Biochemist: The target is an ATP-cone domain-containing protein from a Candidatus Woesearchaeota archaeon.

Target: MVKVIKRKGKIVAFSAAKIKRGVANSAKDAKLPVSVRKRLVRKIALPIIRSMRKRKLVRTSAIRKSILSKLNRQSKAAAQAWRKYERR

Starting nanobody, numbered sequentially: QVQLVETGGGLVQAGGSLRLSCVASGGISGYVAMGWFRQAPGKERDFVAGIVLSSGYPYYQDSVKGRFTISRDNAKNTVYLQMNSLKPEDTAVYYCKAQRLSDDDRESGGDVWGRGTLVTVSS

Backbone model:
Amino acid sequence: MVKVIKRKGKIVAFSAAKIKRGVANSAKDAKLPVSVRKRLVRKIALPIIRSMRKRKLVRTSAIRKSILSKLNRQSKAAAQAWRKYERR
Amino acid sequence: QVQLVETGGGLVQAGGSLRLSCVASGGISGYVAMGWFRQAPGKERDFVAGIVLSSGYPYYQDSVKGRFTISRDNAKNTVYLQMNSLKPEDTAVYYCKAQRLSDDDRESGGDVWGRGTLVTVSS
């Protein structure tokens, strides 16, 4: 099971659902159509989830960096929405 | 079940070093990490450093990275914090914590704290 190191030192279980929801919600907040939101989840969230599942331990910052990088390439509006969505 | 006892606190001049120890008694099975937090007067308890128990992987708050080193002696169920290049801003009560895996971002039941050890760094 993949574990995530949070910024304040907490260790939590990795959640694929949180990654998918985050990308989908960012696309929704950017006013993108549902078909585009589904495409972004498939193209961005799913590959990141597969990559992270190959690890035993990941930092929250590495997950955030990977998502933001891919979103910027696909939709700057969704990337801006993601920055506002990110947990503190 | 598990109990944590910190030792090694004290008074030290800026630039000096201290080594904190945290002895875990009662077994650490079911915990994923041990670490150190600190609380200065009037402030919230802040993360300092942690170590993943299964792998020995250390992780640090940015402000202490390069100055503090966390390590562990598996045989003694003891975690150490070597604190070098101490600054007055490091003055705090240092608490050891043993944490369980959580599936949310909030405090979970089952985490254990020690009583704390005072570190005072004079300028």

Structural biologist: Every structure and outcome here is a computer prediction, with nothing measured at the bench.

Biochemist: Round 1 makes the binder edits A33I/L101P/D105A/E107D. What do they replace, and what happens?

Structural biologist: L101 lies against target M1, K3 and I11 to A13, and D105 forms a salt bridge with target K6. A33 and E107 graze the surface. The variant underperforms badly in silico, with no reliable pose. Proline may distort the CDR3 loop while alanine removes a charge pair, but their effects can't be separated.

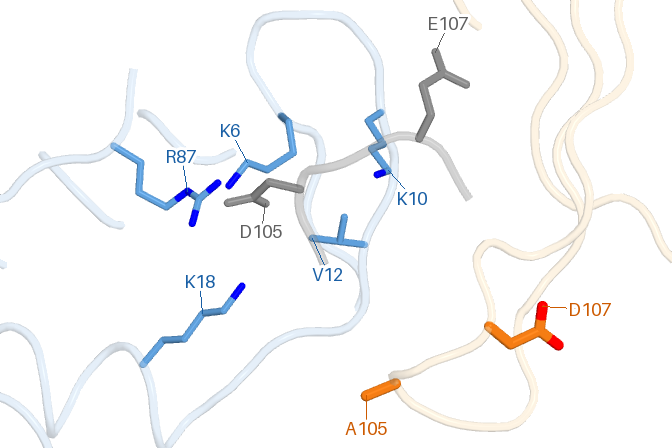
D105A/E107D overlaid on the earlier pose near target K6, K10 and K18, with old side chains gray, new ones orange and target residues blue. In every panel, a dashed line is a polar contact in that particular model; the text counts only contacts that most of the models share.

Biochemist: Back on the starting design, what about Y59M/D105E?

Structural biologist: Y59 covers target I5, G9 and I11 and hydrogen-bonds to that glycine's backbone, while D105 pairs with target K6. The combination is predicted to be damaging, and its placement is uncertain. Flexible methionine may cover that hydrophobic patch less well than a ring.

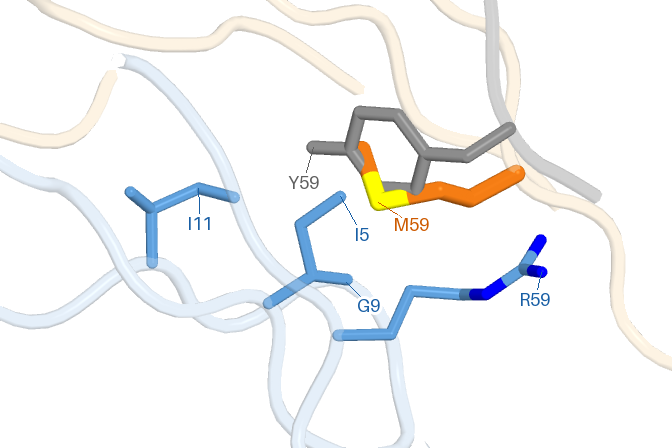
Y59M beside target I5, G9, I11 and R59.

Biochemist: And M34I/V52L/S102A in round 3?

Structural biologist: M34 has no lasting contact, V52 brushes target I11 and L57, and S102 pairs backbone to backbone with target I11 and A13. This outperforms the start in silico and becomes the incumbent. L52 reaches target K56, while A102 meets target K10 and keeps the I11 bond. Nearby, Y59 trades target G9 for L57. Better packing may explain the gain, though no edit is isolated.

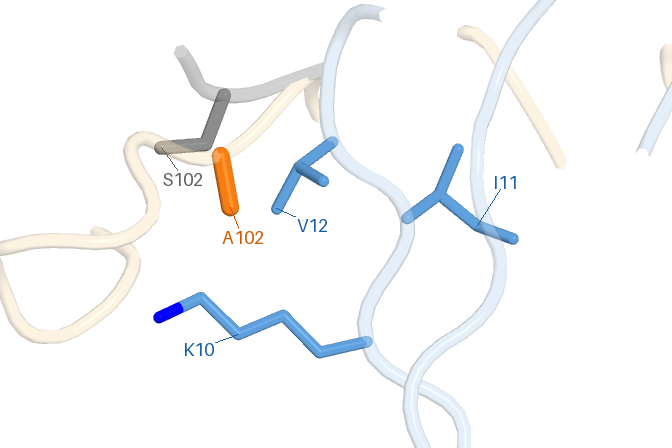
S102A beside target K10, I11 and V12.

Biochemist: Round 4 adds A33S/D103E/E107P/G109P. How does it fare?

Structural biologist: A33 skims target I11, D103 has a backbone hydrogen bond with target K10, and the other two lack steady contacts. The set is predicted to be advantageous and is carried forward. E103 makes a backbone hydrogen bond with target K18. A102 regains target A13 and D105 regains target K6, although D104 loses its salt bridges. The prolines hardly touch the target, so they may help by stiffening CDR3.

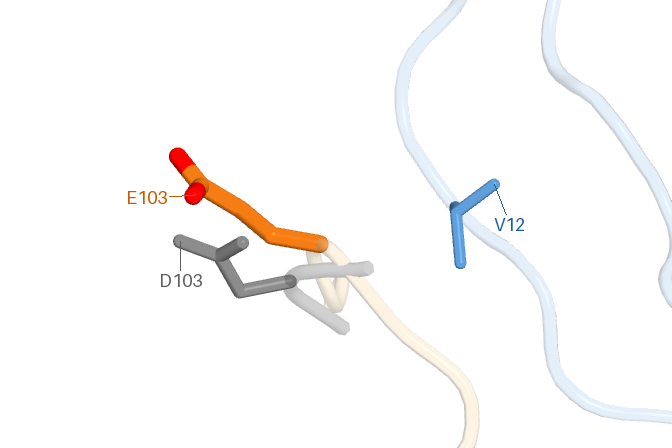
D103E near target V12.

Biochemist: What does V32R/R100H do?

Structural biologist: V32 rests on target K3 and I11, and R100 grazes the latter. The prediction is severely damaging. R32 hydrogen-bonds to the backbone of target I11 but brings its positive charge close to target K3, and L101 loses its contact with that lysine. H100 has no steady partner. Repulsion is a plausible cause.

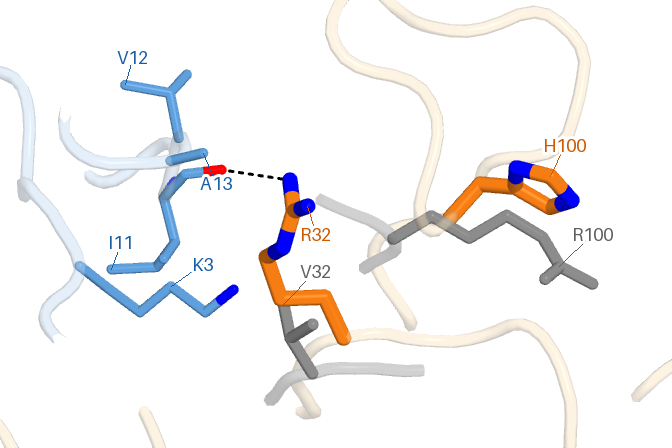
V32R/R100H near target K3 and I11.

Biochemist: And round 6, I34M/S54D/E103T/R106Y?

Structural biologist: I34 has no stable contact, S54 brushes target K3, and E103 and R106 make backbone hydrogen bonds with target K18 and K10, respectively. It underperforms the incumbent in silico. T103 loses its bond, yet Y106 keeps its own and D54 gains a salt bridge to target K3. These contacts don't clearly explain the decline.

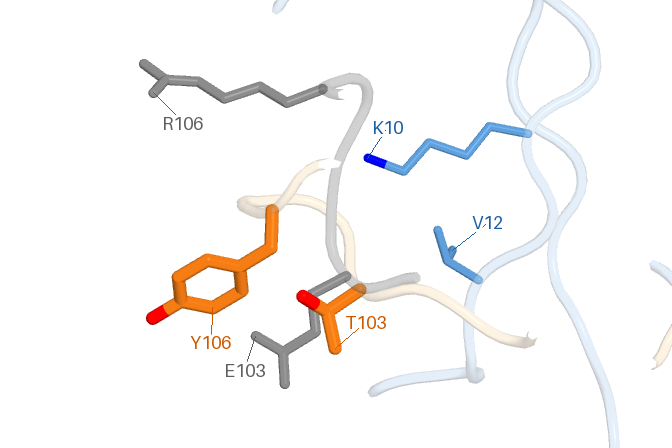
E103T/R106Y beside target K10 and V12.

Biochemist: How about V32K/S55G/Y59F/E103R?

Structural biologist: V32 touches target K3 and I11, S55 target K56, and E103 target K18. Y59 covers target I5, I11 and L57. In silico, this underperforms by a wide margin. F59 keeps the ring's contacts, but K32 and G55 disengage and R103 only skims target K10. Added positive charge probably suits this lysine-rich surface poorly.

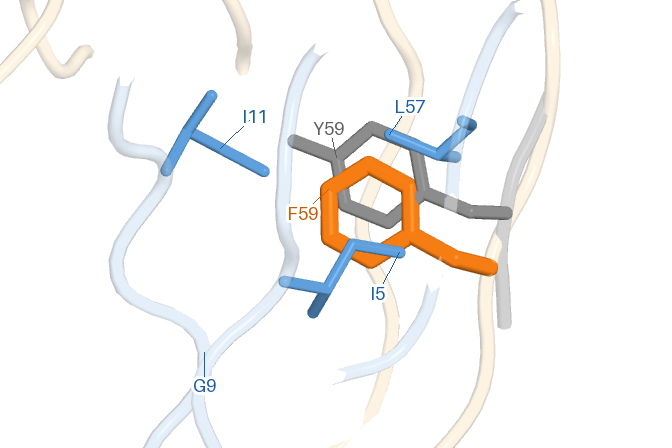
Y59F with target I5, G9, I11 and L57.

Biochemist: Round 8 is Y59L/L101I. What follows?

Structural biologist: Y59 and L101 both lean on target I11, with the leucine also spanning target K3, V12 and A13. The pair is predicted to be highly damaging, leaving no dependable pose. Both replacements are hydrophobic, which suggests that shape matters at one or both sites.

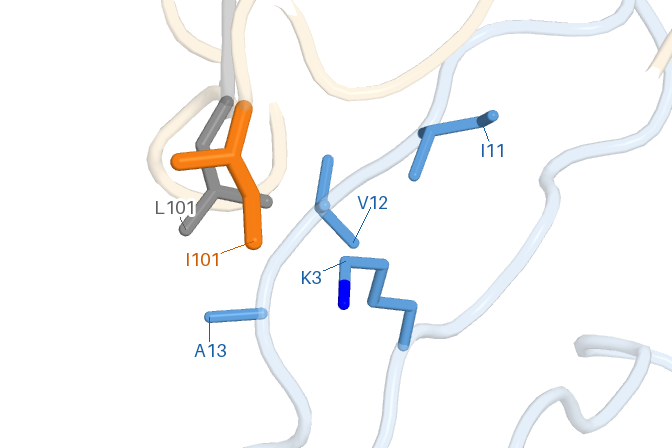
L101I beside target K3, I11, V12 and A13.

Biochemist: And Y57D/L101Q/E103D/D105Y?

Structural biologist: Y57 lies against target K56 and L57, L101 covers the target's I11 strand, and E103 and D105 engage target K18 and K6. This greatly underperforms in silico and can't be placed confidently. Polar replacements at 57 and 101 probably sacrifice packing, and tyrosine can't sustain a salt bridge.

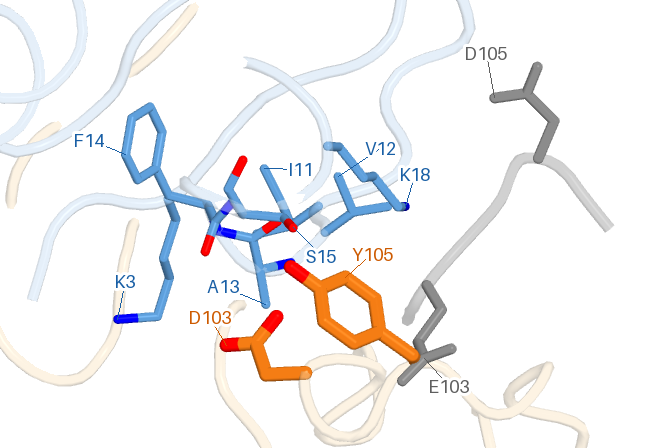
D105Y/E103D overlaid on the earlier pose near target V12, A13 and K18.

Biochemist: What about L52N/L101R/S108R in round 10?

Structural biologist: L52 and S108 make only glancing contacts, whereas L101 nestles between target K3 and A13. The edits are predicted to be very damaging. No convincing pose emerges, perhaps because both arginines would sit near target lysines, one replacing a hydrophobic anchor.

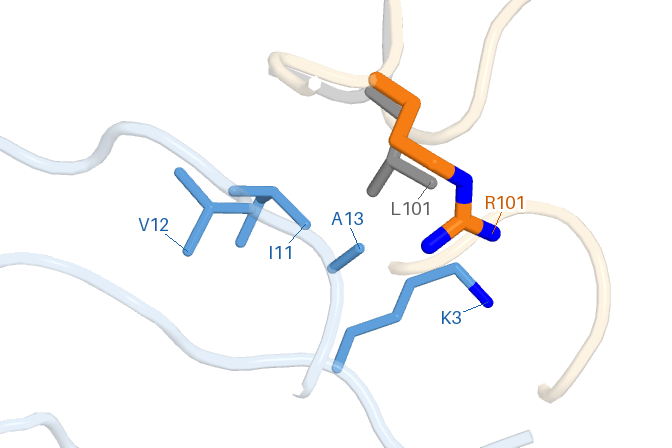
L101R overlaid on the earlier pose beside target K3, I11 and A13.

Biochemist: And L101Y/D104S/D105S?

Structural biologist: L101 covers the same strand, both aspartates have backbone hydrogen bonds with target K10, and D105 pairs with target K6. The variant underperforms sharply in silico, with its docking unresolved. Tyrosine may be too bulky, and the serines remove negative charge facing a positive surface.

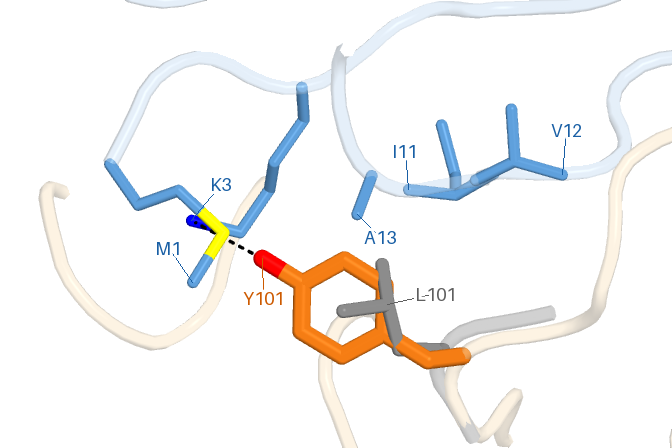
L101Y among target M1, K3, I11 and A13.

Biochemist: Round 12 brings S54D/D104Q. What is the result?

Structural biologist: S54 just reaches target K3, and D104 has its backbone bond with target K10. This outperforms the incumbent in silico and replaces it. D54 forms a salt bridge with target K3. Q104 hydrogen-bonds to the target's A13 backbone and to K18, also resting against that lysine, while D105 loses target K6. The new contacts seem to outweigh the loss, but S54D also appears in round 6's decline, so neither edit earns sole credit.

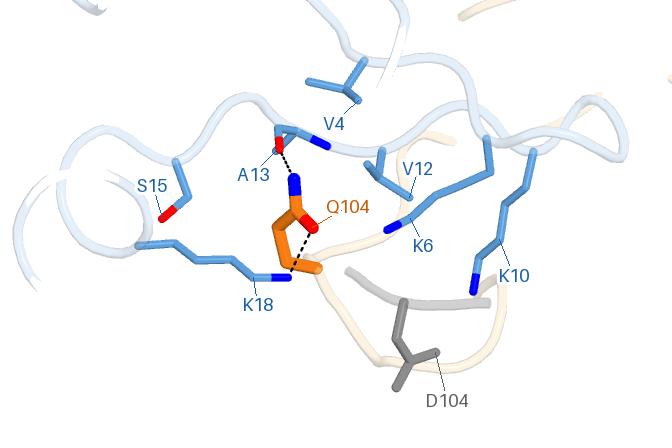
D104Q with target K6, K10, A13 and K18.

Biochemist: From there, what does L52W/E103F/Q104F/P107Q do?

Structural biologist: Q104 holds target A13 and K18, and the others touch only lightly. The prediction is strongly damaging, with no trustworthy pose. Phenylalanine can't make glutamine's side-chain hydrogen bonds, and the added rings may crowd the interface.

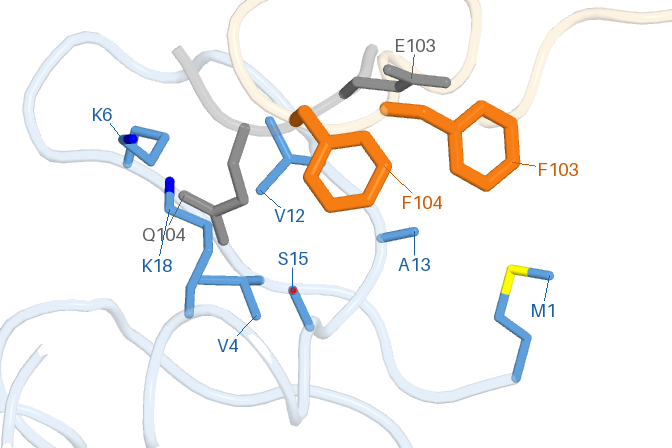
Q104F/E103F near target V12, A13 and K18.

Biochemist: And round 14, V32G/Y59K/L101V/R106S?

Structural biologist: V32, Y59 and L101 surround target I11, while R106 has a backbone bond with target K10. It underperforms heavily in silico, and the binding mode is unclear. Shrinking two of those side chains and charging the third probably dismantles the hydrophobic cluster.

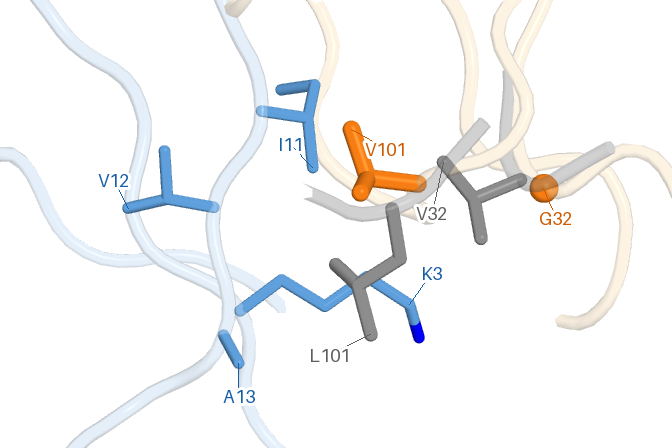
L101V/V32G overlaid on the earlier pose beside target K3 and I11.

Biochemist: How does Y59R/Q99M/E103Y/S108K fare?

Structural biologist: Y59 covers its hydrophobic patch, Q99 hydrogen-bonds to the target backbone at G9 and I11, and E103 and S108 are peripheral. This set is predicted to be severely damaging and yields no credible pose. Methionine lacks glutamine's amide, and the extra positive charges may be repelled.

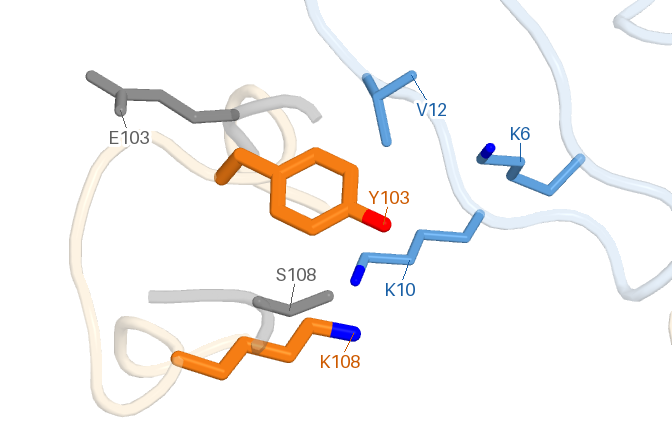
E103Y/S108K overlaid on the earlier pose near target K6, K10 and V12.

Biochemist: What about V32Y/S55E/S108Q?

Structural biologist: V32 sits against target K3 and I11, S55 against target K56, and S108 grazes target K10. In silico it underperforms drastically, without a settled pose. Added negative charge evidently isn't enough, and tyrosine may overfill valine's space.

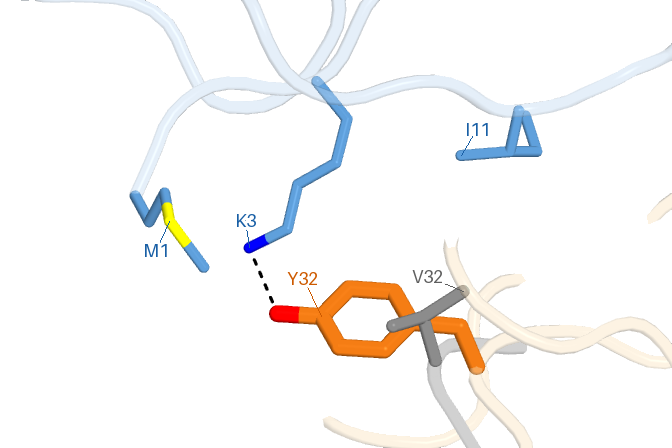
V32Y beside target M1, K3 and I11.

Biochemist: And D54Q/Y59M/L101M in round 17?

Structural biologist: D54 pairs with target K3, while Y59 and L101 flank target I11. The change is predicted to be very damaging. Q54 loses the salt bridge, and both methionines stay on the target but no longer cover its I11. Either loss could contribute.

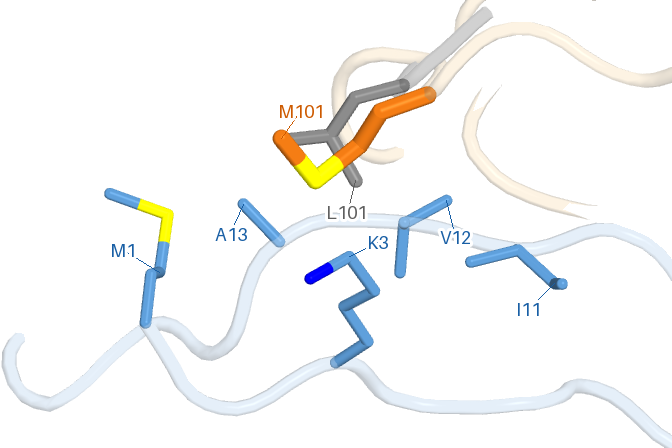
L101M among target M1, K3, I11, V12 and A13.

Biochemist: What happens with S33T/Q99P/L101G/D105N?

Structural biologist: S33 brushes target I11, Q99 and L101 grip that strand, and D105 now pairs with target K18. The variant falls far behind, underperforming in silico with no reliable placement. It probably loses hydrogen bonds, packing and a charge pair together.

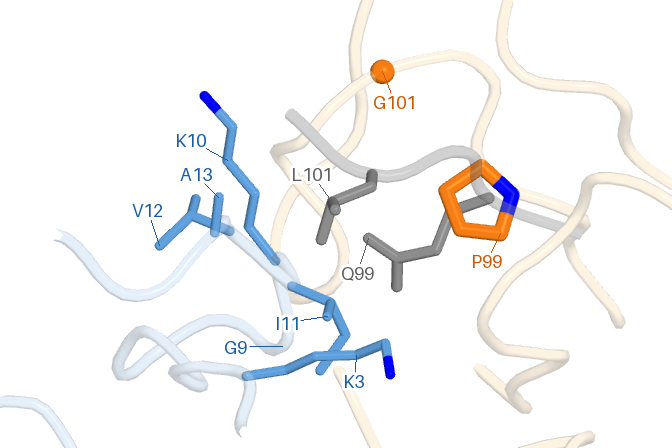
L101G/Q99P overlaid on the earlier pose near target G9, I11 and A13.

Biochemist: Which design is best overall?

Structural biologist: The round 12 incumbent, carrying A33S/M34I/V52L/S54D/S102A/D103E/D104Q/E107P/G109P. It far outperforms the start in silico, with moderate confidence in its predicted interface.

Its sequence: QVQLVETGGGLVQAGGSLRLSCVASGGISGYVSIGWFRQAPGKERDFVAGILLDSGYPYYQDSVKGRFTISRDNAKNTVYLQMNSLKPEDTAVYYCKAQRLAEQDRPSPGDVWGRGTLVTVSS

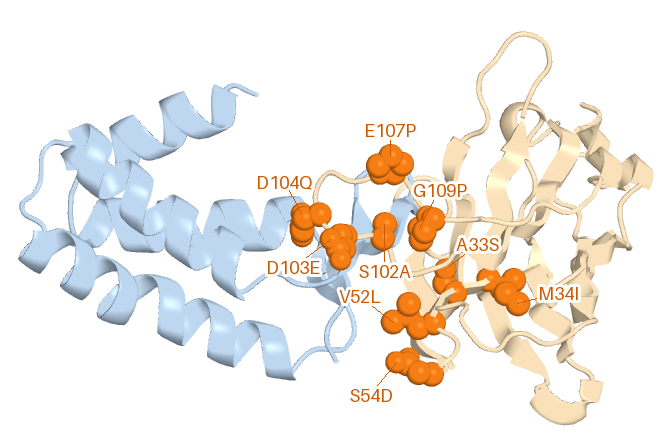
The final complex, with the target pale blue, the binder pale orange and side chains that differ from the start as orange spheres.

Biochemist: So what does this target want from a binder?

Structural biologist: The predictions favor a close hydrophobic fit around target I11, using compact V32, aromatic Y59 and leucine at 101, with F47 and Y57 extending the packing. They also favor hydrogen bonds to that target strand, from Q99's amide and the backbone of a small residue at 102. Around this core, acidic or polar groups meet basic ones: D54 with target K3, Q104 and D105 with target K18, and framework E44 and D62 with target K8 and R59.

Because the edits come in groups, individual preferences remain inferences. Still, every variant that replaces V32, Y59, Q99 or L101 underperforms in silico, even with similar side chains. The predictions favor keeping those residues, and avoiding added positive charge or new bulky rings at this interface.